Reading an antibody interface, change by change

The target, a toxin-antitoxin system protein from Bacillota: MKIHFAYYNQYKNGIDIAFSDNTLLFLSCAEAEKNLHTTPNSQRLIDNLAIDNPLMYAALALDCELQAWADAMDEDWSS

The starting antibody Fv: VH: EVQLVESGGGLVKPGGSLKLSCAASGFDVESSRMSWVRQSPEKRLEWVATIFEYFDVTYYPDSVKGRFTISRDNAKNTLYLQMSSLRSDDTAIYYCTRKISGDSGFDYWGQGTILTVSS VL: DIVVTQSPKFMSTSAGDRVSITCKARQDLEDRLNWYQQKPGQSPKLLIYRASTRHTGVPDRFTGSGSGTDFTLTISSVQSEDVADYFCQQSRQSPRTFGAGTKLELK

Co-folded model of the target and the binder:
Amino acid sequence: MKIHFAYYNQYKNGIDIAFSDNTLLFLSCAEAEKNLHTTPNSQRLIDNLAIDNPLMYAALALDCELQAWADAMDEDWSS
Amino acid sequence: EVQLVESGGGLVKPGGSLKLSCAASGFDVESSRMSWVRQSPEKRLEWVATIFEYFDVTYYPDSVKGRFTISRDNAKNTLYLQMSSLRSDDTAIYYCTRKISGDSGFDYWGQGTILTVSS
Amino acid sequence: DIVVTQSPKFMSTSAGDRVSITCKARQDLEDRLNWYQQKPGQSPKLLIYRASTRHTGVPDRFTGSGSGTDFTLTISSVQSEDVADYFCQQSRQSPRTFGAGTKLELK
């Protein structure tokens, strides 16, 4: 099942997701991020990702790869 | 139709280098999370590299970090794995893989290309 | 790294039998467990993702079940084309890690 559209919902702080079969899902950013271990830098990048590229944020969150993405972004910065 | 075709495998001596290619068709590598997964002669599967969609952000396990580099050429729709400082335990079949958004598995695999590292 | 442990290592069965392969983890994976089939001479193919969802084109005799730490792949009526190695893989966190595999043979 492929993500067709994703929009940041500022009132709920989450992503409204529509799948290619017209299934709808709301993804809470608070829930997606609650077990993440982030730095101030990687948290800022995640926050910006949700707003600026909600499709990618939703894909990373649904695939349990937000943590790996955040760590990789921090490694490029701190290397 | 999605296809992934790996090439560039061969016989290399320890300490050597080799670059693998994966030609993709039926989708854009830029918009997909692409990975390399290898399978040892003992059939153990190991993930070895990921490049995230839209960004040149890459991630590796400790076993290959600093020796392997995943990259892509979006104009050629091709994924690469540059390997250096090769060891005998890098001997494996190397598969190029894709993951679709919203699915959690590696849903497309190429046929693989064989790397043998031997004196 | 999350270790996942498969059993049995190999299984010999008769066509038409029901078989089960297990995959265990030491920590909660939720539903983030995938199953792959690798037939002789072929690359792995995704069978089941998110513990129980069949990938496109997978016959309904393949059923994934379980959550948390214990997962099972069941083949309700083994066919000759099901002779393969089967691997579980956790996707709860990076690095993605695979089980050691289960070889299924027919008697």

The site is a mostly helical surface running from target L49 to D76, together with the target's N-terminus and strand residue F19. It mixes hydrophobic side chains, such as M56, L60 and W69, with acidic D63 and E65. Numbering is sequential along each chain. All structures and effects on binding are estimates from a predictive model, not measurements. Each design is compared with the working design, the best so far, which is initially the starting Fv.

1. Would adding heavy-chain R33K and Y54L improve our predicted hit against the target? No, it is a large setback. In CDR-H1, lysine keeps arginine's salt bridges to target D63 and E65 but packs against E65 instead of L60. In CDR-H2, position 54 only grazes target N53 and M56 either way. These modest shifts hardly explain the loss, and neither change can be blamed alone.

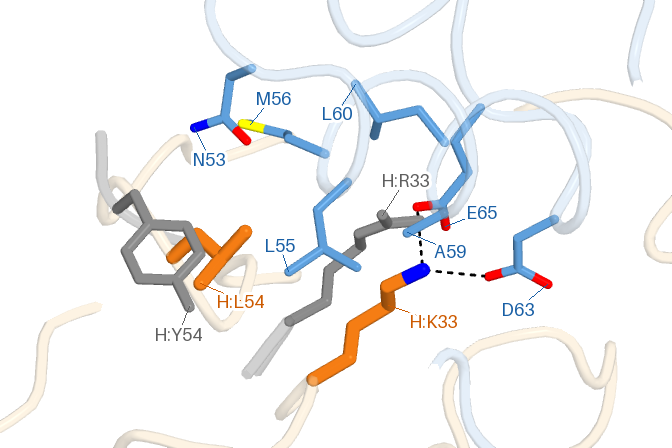
Heavy-chain R33K and Y54L near target N53, M56, L60, D63 and E65, with old side chains gray, new ones orange and target residues blue. Here and below, any dashes link polar atoms that lie close in one sampled model; the text follows the consensus of the predictions, so the two can differ.

2. Does light-chain R32G leave predicted affinity intact? No, it drops. This CDR-L1 arginine hydrogen-bonds to the backbone of target L62 and rests against C64, while glycine makes no lasting contact. Light-chain R96 also loses its salt bridge to target E65, so the long side chain probably steadies this edge of the interface.

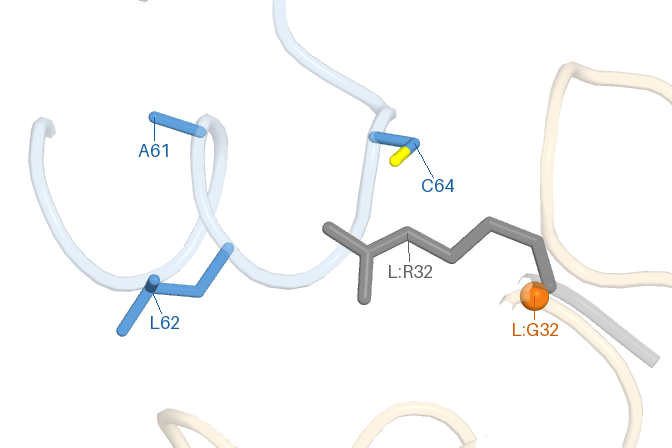
Light-chain R32G beside target A61, L62 and C64.

3. Is the heavy-chain G102K variant predicted to bind more strongly than the working design? No, more weakly. The CDR-H3 glycine only brushes target M1 and D63, whereas lysine packs against M1 and F19 and makes a backbone hydrogen bond to D63. Heavy-chain K99 moves its salt bridge from target E65 to D63. The added contacts may not repay the cost of placing a charge among hydrophobic residues.

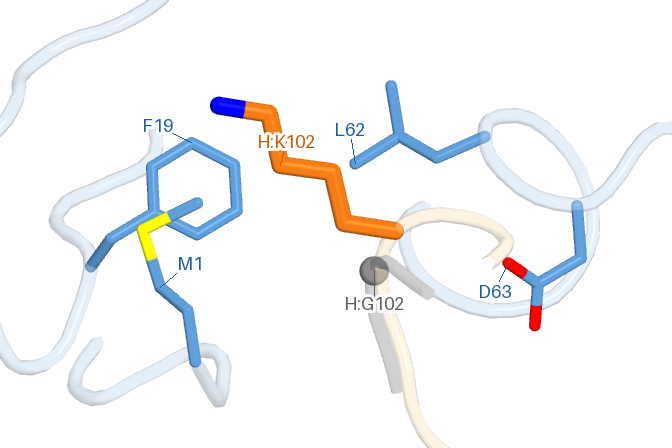
Heavy-chain G102K with target M1, F19, L62 and D63.

4. Would switching to heavy-chain G102A improve predicted binding? No, it is a lateral move, and the working design stays. The new methyl group meets target L62, and light-chain R92 reaches target C64. Heavy-chain K99 switches partners just as before, which suggests that lysine's penalty at 102 lies elsewhere. A small nonpolar group seems to fit.

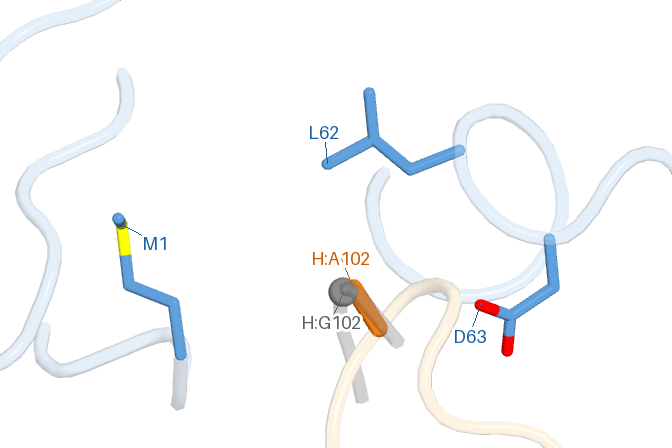
Heavy-chain G102A with target M1, L62 and D63.

5. Does modelled affinity survive heavy-chain F52M intact? No, it falls. The CDR-H2 phenylalanine lies against target L60, E65, A68 and W69, while methionine reaches only M56 and L60. Neighboring heavy-chain E53, F55 and V57 also lose packing. A flexible chain is apparently a poor substitute for a broad, rigid ring here.

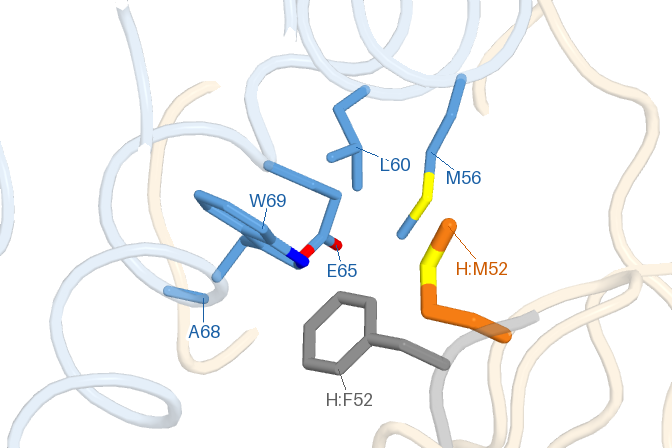
Heavy-chain F52M among target M56, L60, E65, A68 and W69.

6. Is a design with heavy-chain R33D and Y59G a stronger predicted binder? No, it is far weaker, and the model cannot place it reliably. Aspartate puts a negative charge where arginine pairs with target D63 and E65, and glycine removes the CDR-H2 ring that rests on target A68. Repulsion and lost packing are both plausible causes.

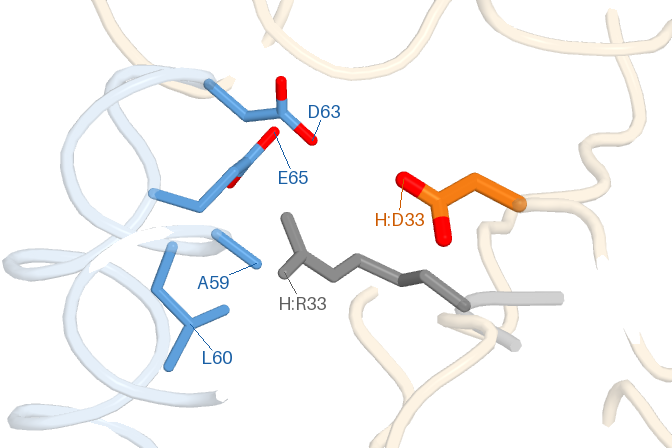
Heavy-chain R33D with target A59, L60, D63 and E65.

7. Would adopting heavy-chain R33I, E53K and Y59F improve our modelled hit? No, it is a major setback, again with an uncertain binding position. Isoleucine cannot form arginine's salt bridges, lysine reverses a CDR-H2 charge beside target M56, and phenylalanine drops the hydroxyl from the ring at target A68. Replacing R33 is common to all the large losses so far, but it never happens alone.

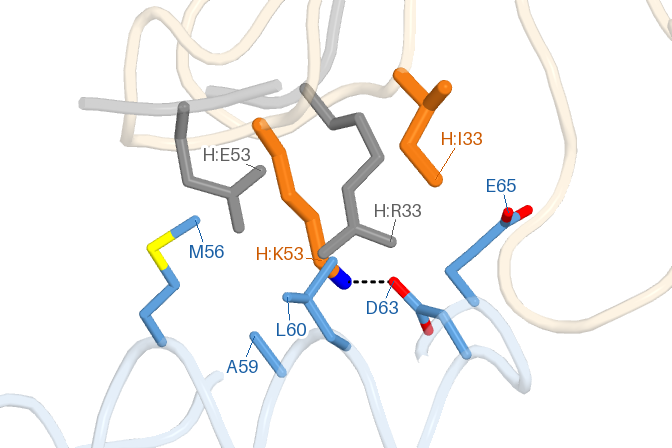
Heavy-chain R33I and E53K near target M56, L60, D63 and E65.

8. Do heavy-chain V57K, S101E and G102V leave predicted affinity where it is? No, it increases, and this becomes the working design. In CDR-H2, K57 keeps valine's packing on target A72 and M73. In CDR-H3, two marginal positions engage the target's N-terminus: E101 packs against M1 and hydrogen-bonds to its backbone, while V102 forms a backbone-to-backbone hydrogen bond with M1 and nestles against I3 and L62. Heavy-chain Y59 also gains a hydrogen bond to target E65. Valine plausibly suits the hydrophobic patch, but the credit belongs to the group.

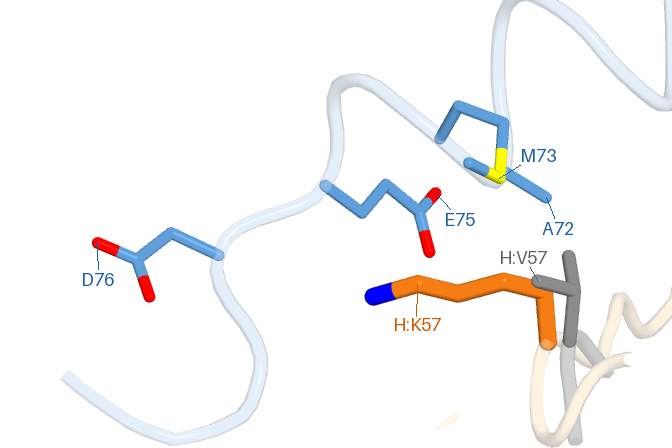
Heavy-chain V57K with target A72, M73, E75 and D76.

9. Is the heavy-chain F52P variant expected to bind more tightly than the new working design? No, far less tightly. Phenylalanine's contacts with target L60, A68 and W69 give way to packing on M56 alone. Proline cannot cover the same surface and may also distort CDR-H2. New contacts from heavy-chain K57 to target W69 and A72 do not compensate.

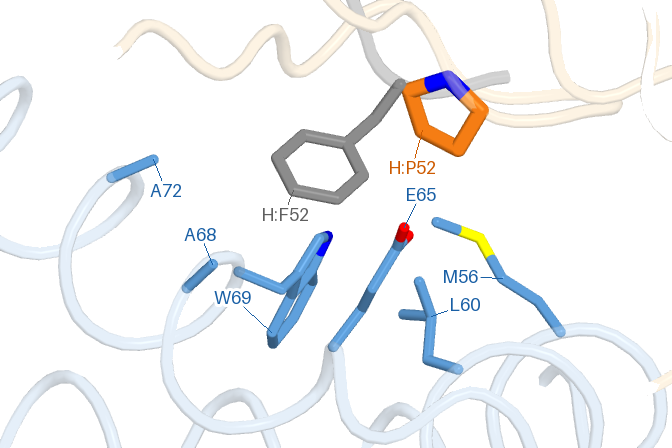
Heavy-chain F52P among target M56, L60, A68 and W69.

10. Would taking on heavy-chain F55Y and T58G improve predicted binding? Yes, it is an improvement, and both CDR-H2 changes are carried forward. Tyrosine keeps phenylalanine's packing on target M56, W69 and M73 but gives up L49. Position 58 merely skims target A72 before and after, and no longer brushes E75. Glycine might let the loop settle differently, but the contacts do not account for the gain.

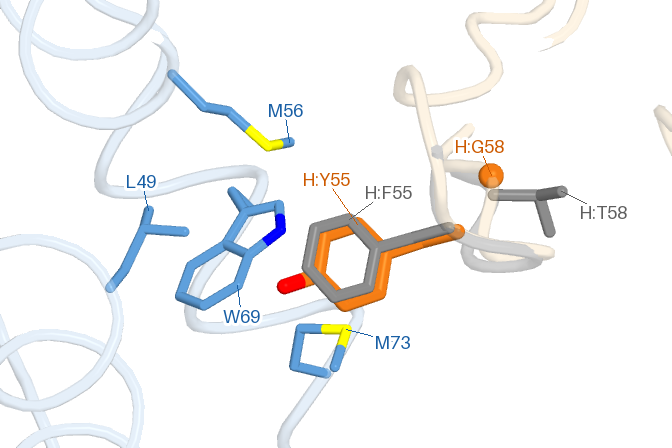
Heavy-chain F55Y and T58G with target L49, M56, W69 and M73.

11. Do heavy-chain T50K and light-chain S94I preserve computed affinity? No, it declines. Both original residues sit at the fringe of contact. K50 in CDR-H2 now packs against target E65 and forms a salt bridge with it, and I94 in CDR-L3 packs on E65 and A68. However, heavy-chain Y59 loses its hydrogen bond to E65. Heavy-chain R33 and light-chain R96 already attend this glutamate, so further charge and bulk may crowd it.

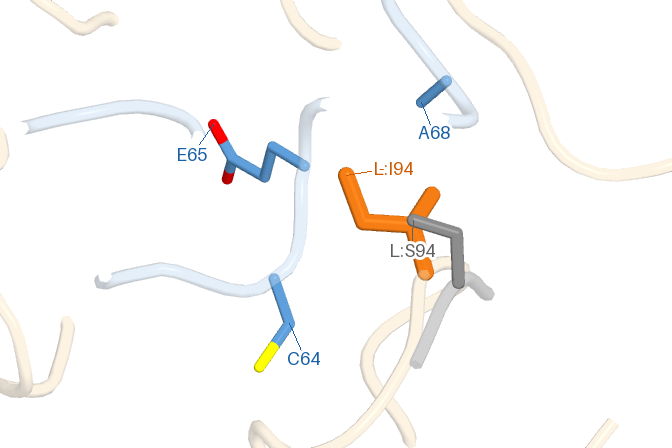
Light-chain S94I beside target C64, E65 and A68.

12. Is the heavy-chain Y55V variant a stronger predicted binder? No, it is about equivalent, and tyrosine stays. Valine gives up the ring's packing on target M56, W69 and M73, retaining only a faint touch on M73, while heavy-chain F52 gains A72. Despite its contacts, the ring at 55 appears dispensable.

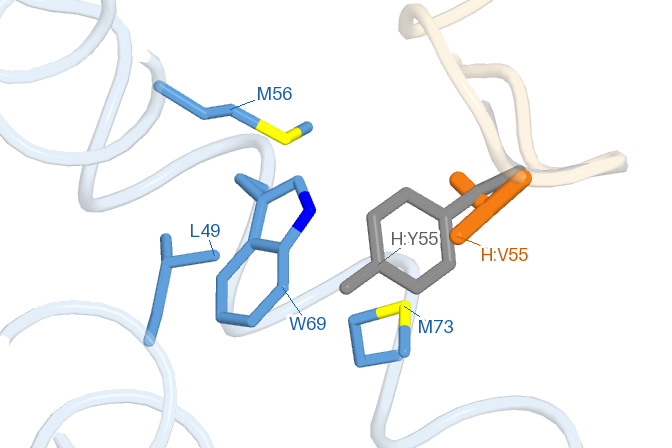
Heavy-chain Y55V with target L49, M56, W69 and M73.

13. Would moving to heavy-chain T50M and I100K improve our predicted hit? No, it is a sideways step and is not kept. Methionine packs against target E65, which loses its bonds to heavy-chain R33 and Y59 but gains a hydrogen bond from light-chain S94. In CDR-H3, isoleucine grazes target K2, and lysine finds no stable partner. The gains and losses may roughly cancel.

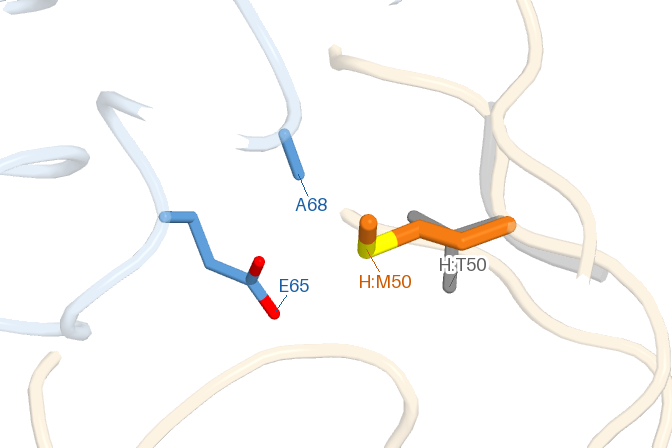
Heavy-chain T50M near target E65 and A68.

14. Does heavy-chain I100E leave modelled affinity intact? Yes, it is about unchanged, and isoleucine stays. Glutamate turns a glancing contact with target K2 into packing and a salt bridge, while heavy-chain R33 and V102 lose packing on target L60 and A59, respectively. The charge pair may be worth little because water competes for both partners.

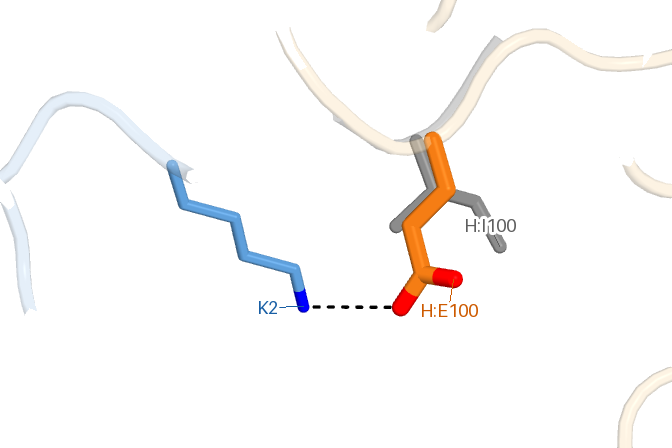
Heavy-chain I100E beside target K2.

15. Is the heavy-chain F52V variant computed to be a stronger binder? No, it is much weaker. Valine reaches target M56 and L60 but leaves A68 and W69. Like methionine and proline, it fails to span the surface that phenylalanine covers, suggesting that hydrophobicity needs the right size and shape here.

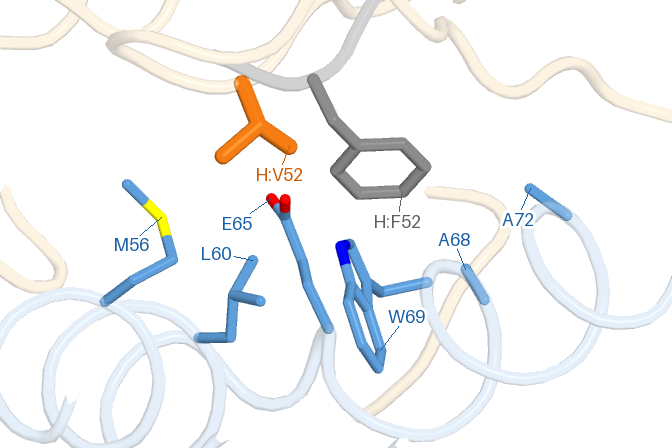
Heavy-chain F52V among target M56, L60, A68 and W69.

16. Would the heavy-chain D103G variant improve on the working design's predicted binding? Yes, and it is kept. The CDR-H3 aspartate packs on target L62 but sits close to the like-charged D63. Glycine gives up that packing, removes the charge and retains the backbone hydrogen bond to D63. Heavy-chain V102 gains target K2 and F19 while losing A59, and light-chain framework residue Y49 bonds to the backbone of target M1. Relieved repulsion probably helps the loop settle.

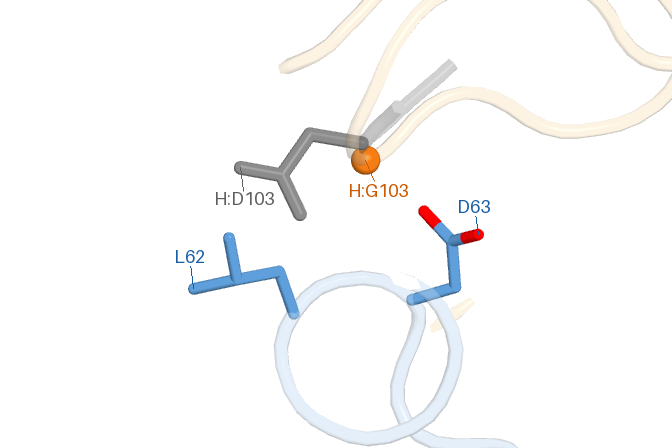
Heavy-chain D103G beside target L62 and D63.

The best design overall carries heavy-chain F55Y, V57K, T58G, S101E, G102V and D103G. It is predicted to bind far better than the starting Fv, with a confidently modelled interface.

Its sequence: VH: EVQLVESGGGLVKPGGSLKLSCAASGFDVESSRMSWVRQSPEKRLEWVATIFEYYDKGYYPDSVKGRFTISRDNAKNTLYLQMSSLRSDDTAIYYCTRKIEVGSGFDYWGQGTILTVSS VL: DIVVTQSPKFMSTSAGDRVSITCKARQDLEDRLNWYQQKPGQSPKLLIYRASTRHTGVPDRFTGSGSGTDFTLTISSVQSEDVADYFCQQSRQSPRTFGAGTKLELK

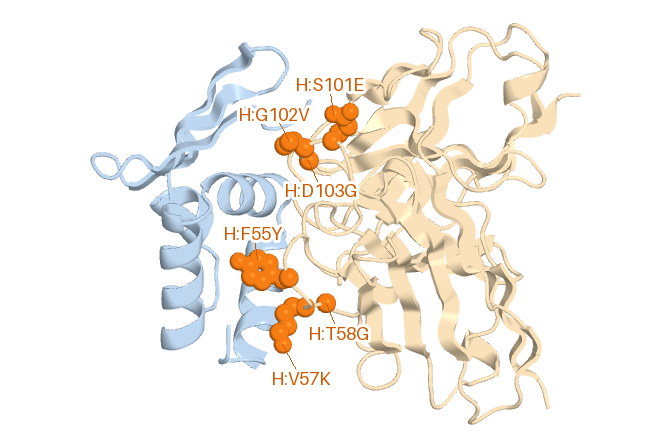
The whole final complex, with the target pale blue, the binder pale orange and side chains that differ from the start as orange spheres.

What does this target want from a binder? The predictions favor phenylalanine at heavy-chain 52, spanning target L60, A68 and W69, and arginine at light-chain 32, reaching the backbone of target L62. Around target D63 and E65, they favor keeping heavy-chain R33, Y59 and K99 and light-chain R96, although none is changed in isolation. In CDR-H3, they favor glycine at 103 and a compact hydrophobic residue at 102, facing target I3, F19 and L62. Valine there arrives together with heavy-chain E101, which bonds to target M1, and K57, which pairs with target D76 in the final model. Heavy-chain 55 and 100 appear tolerant.

The predictions argue against smaller, nonaromatic residues at heavy-chain 52, lysine at 102, an acid close to target D63, and possibly extra charge and bulk around E65. A new contact, even a salt bridge, does not by itself bring better predicted binding.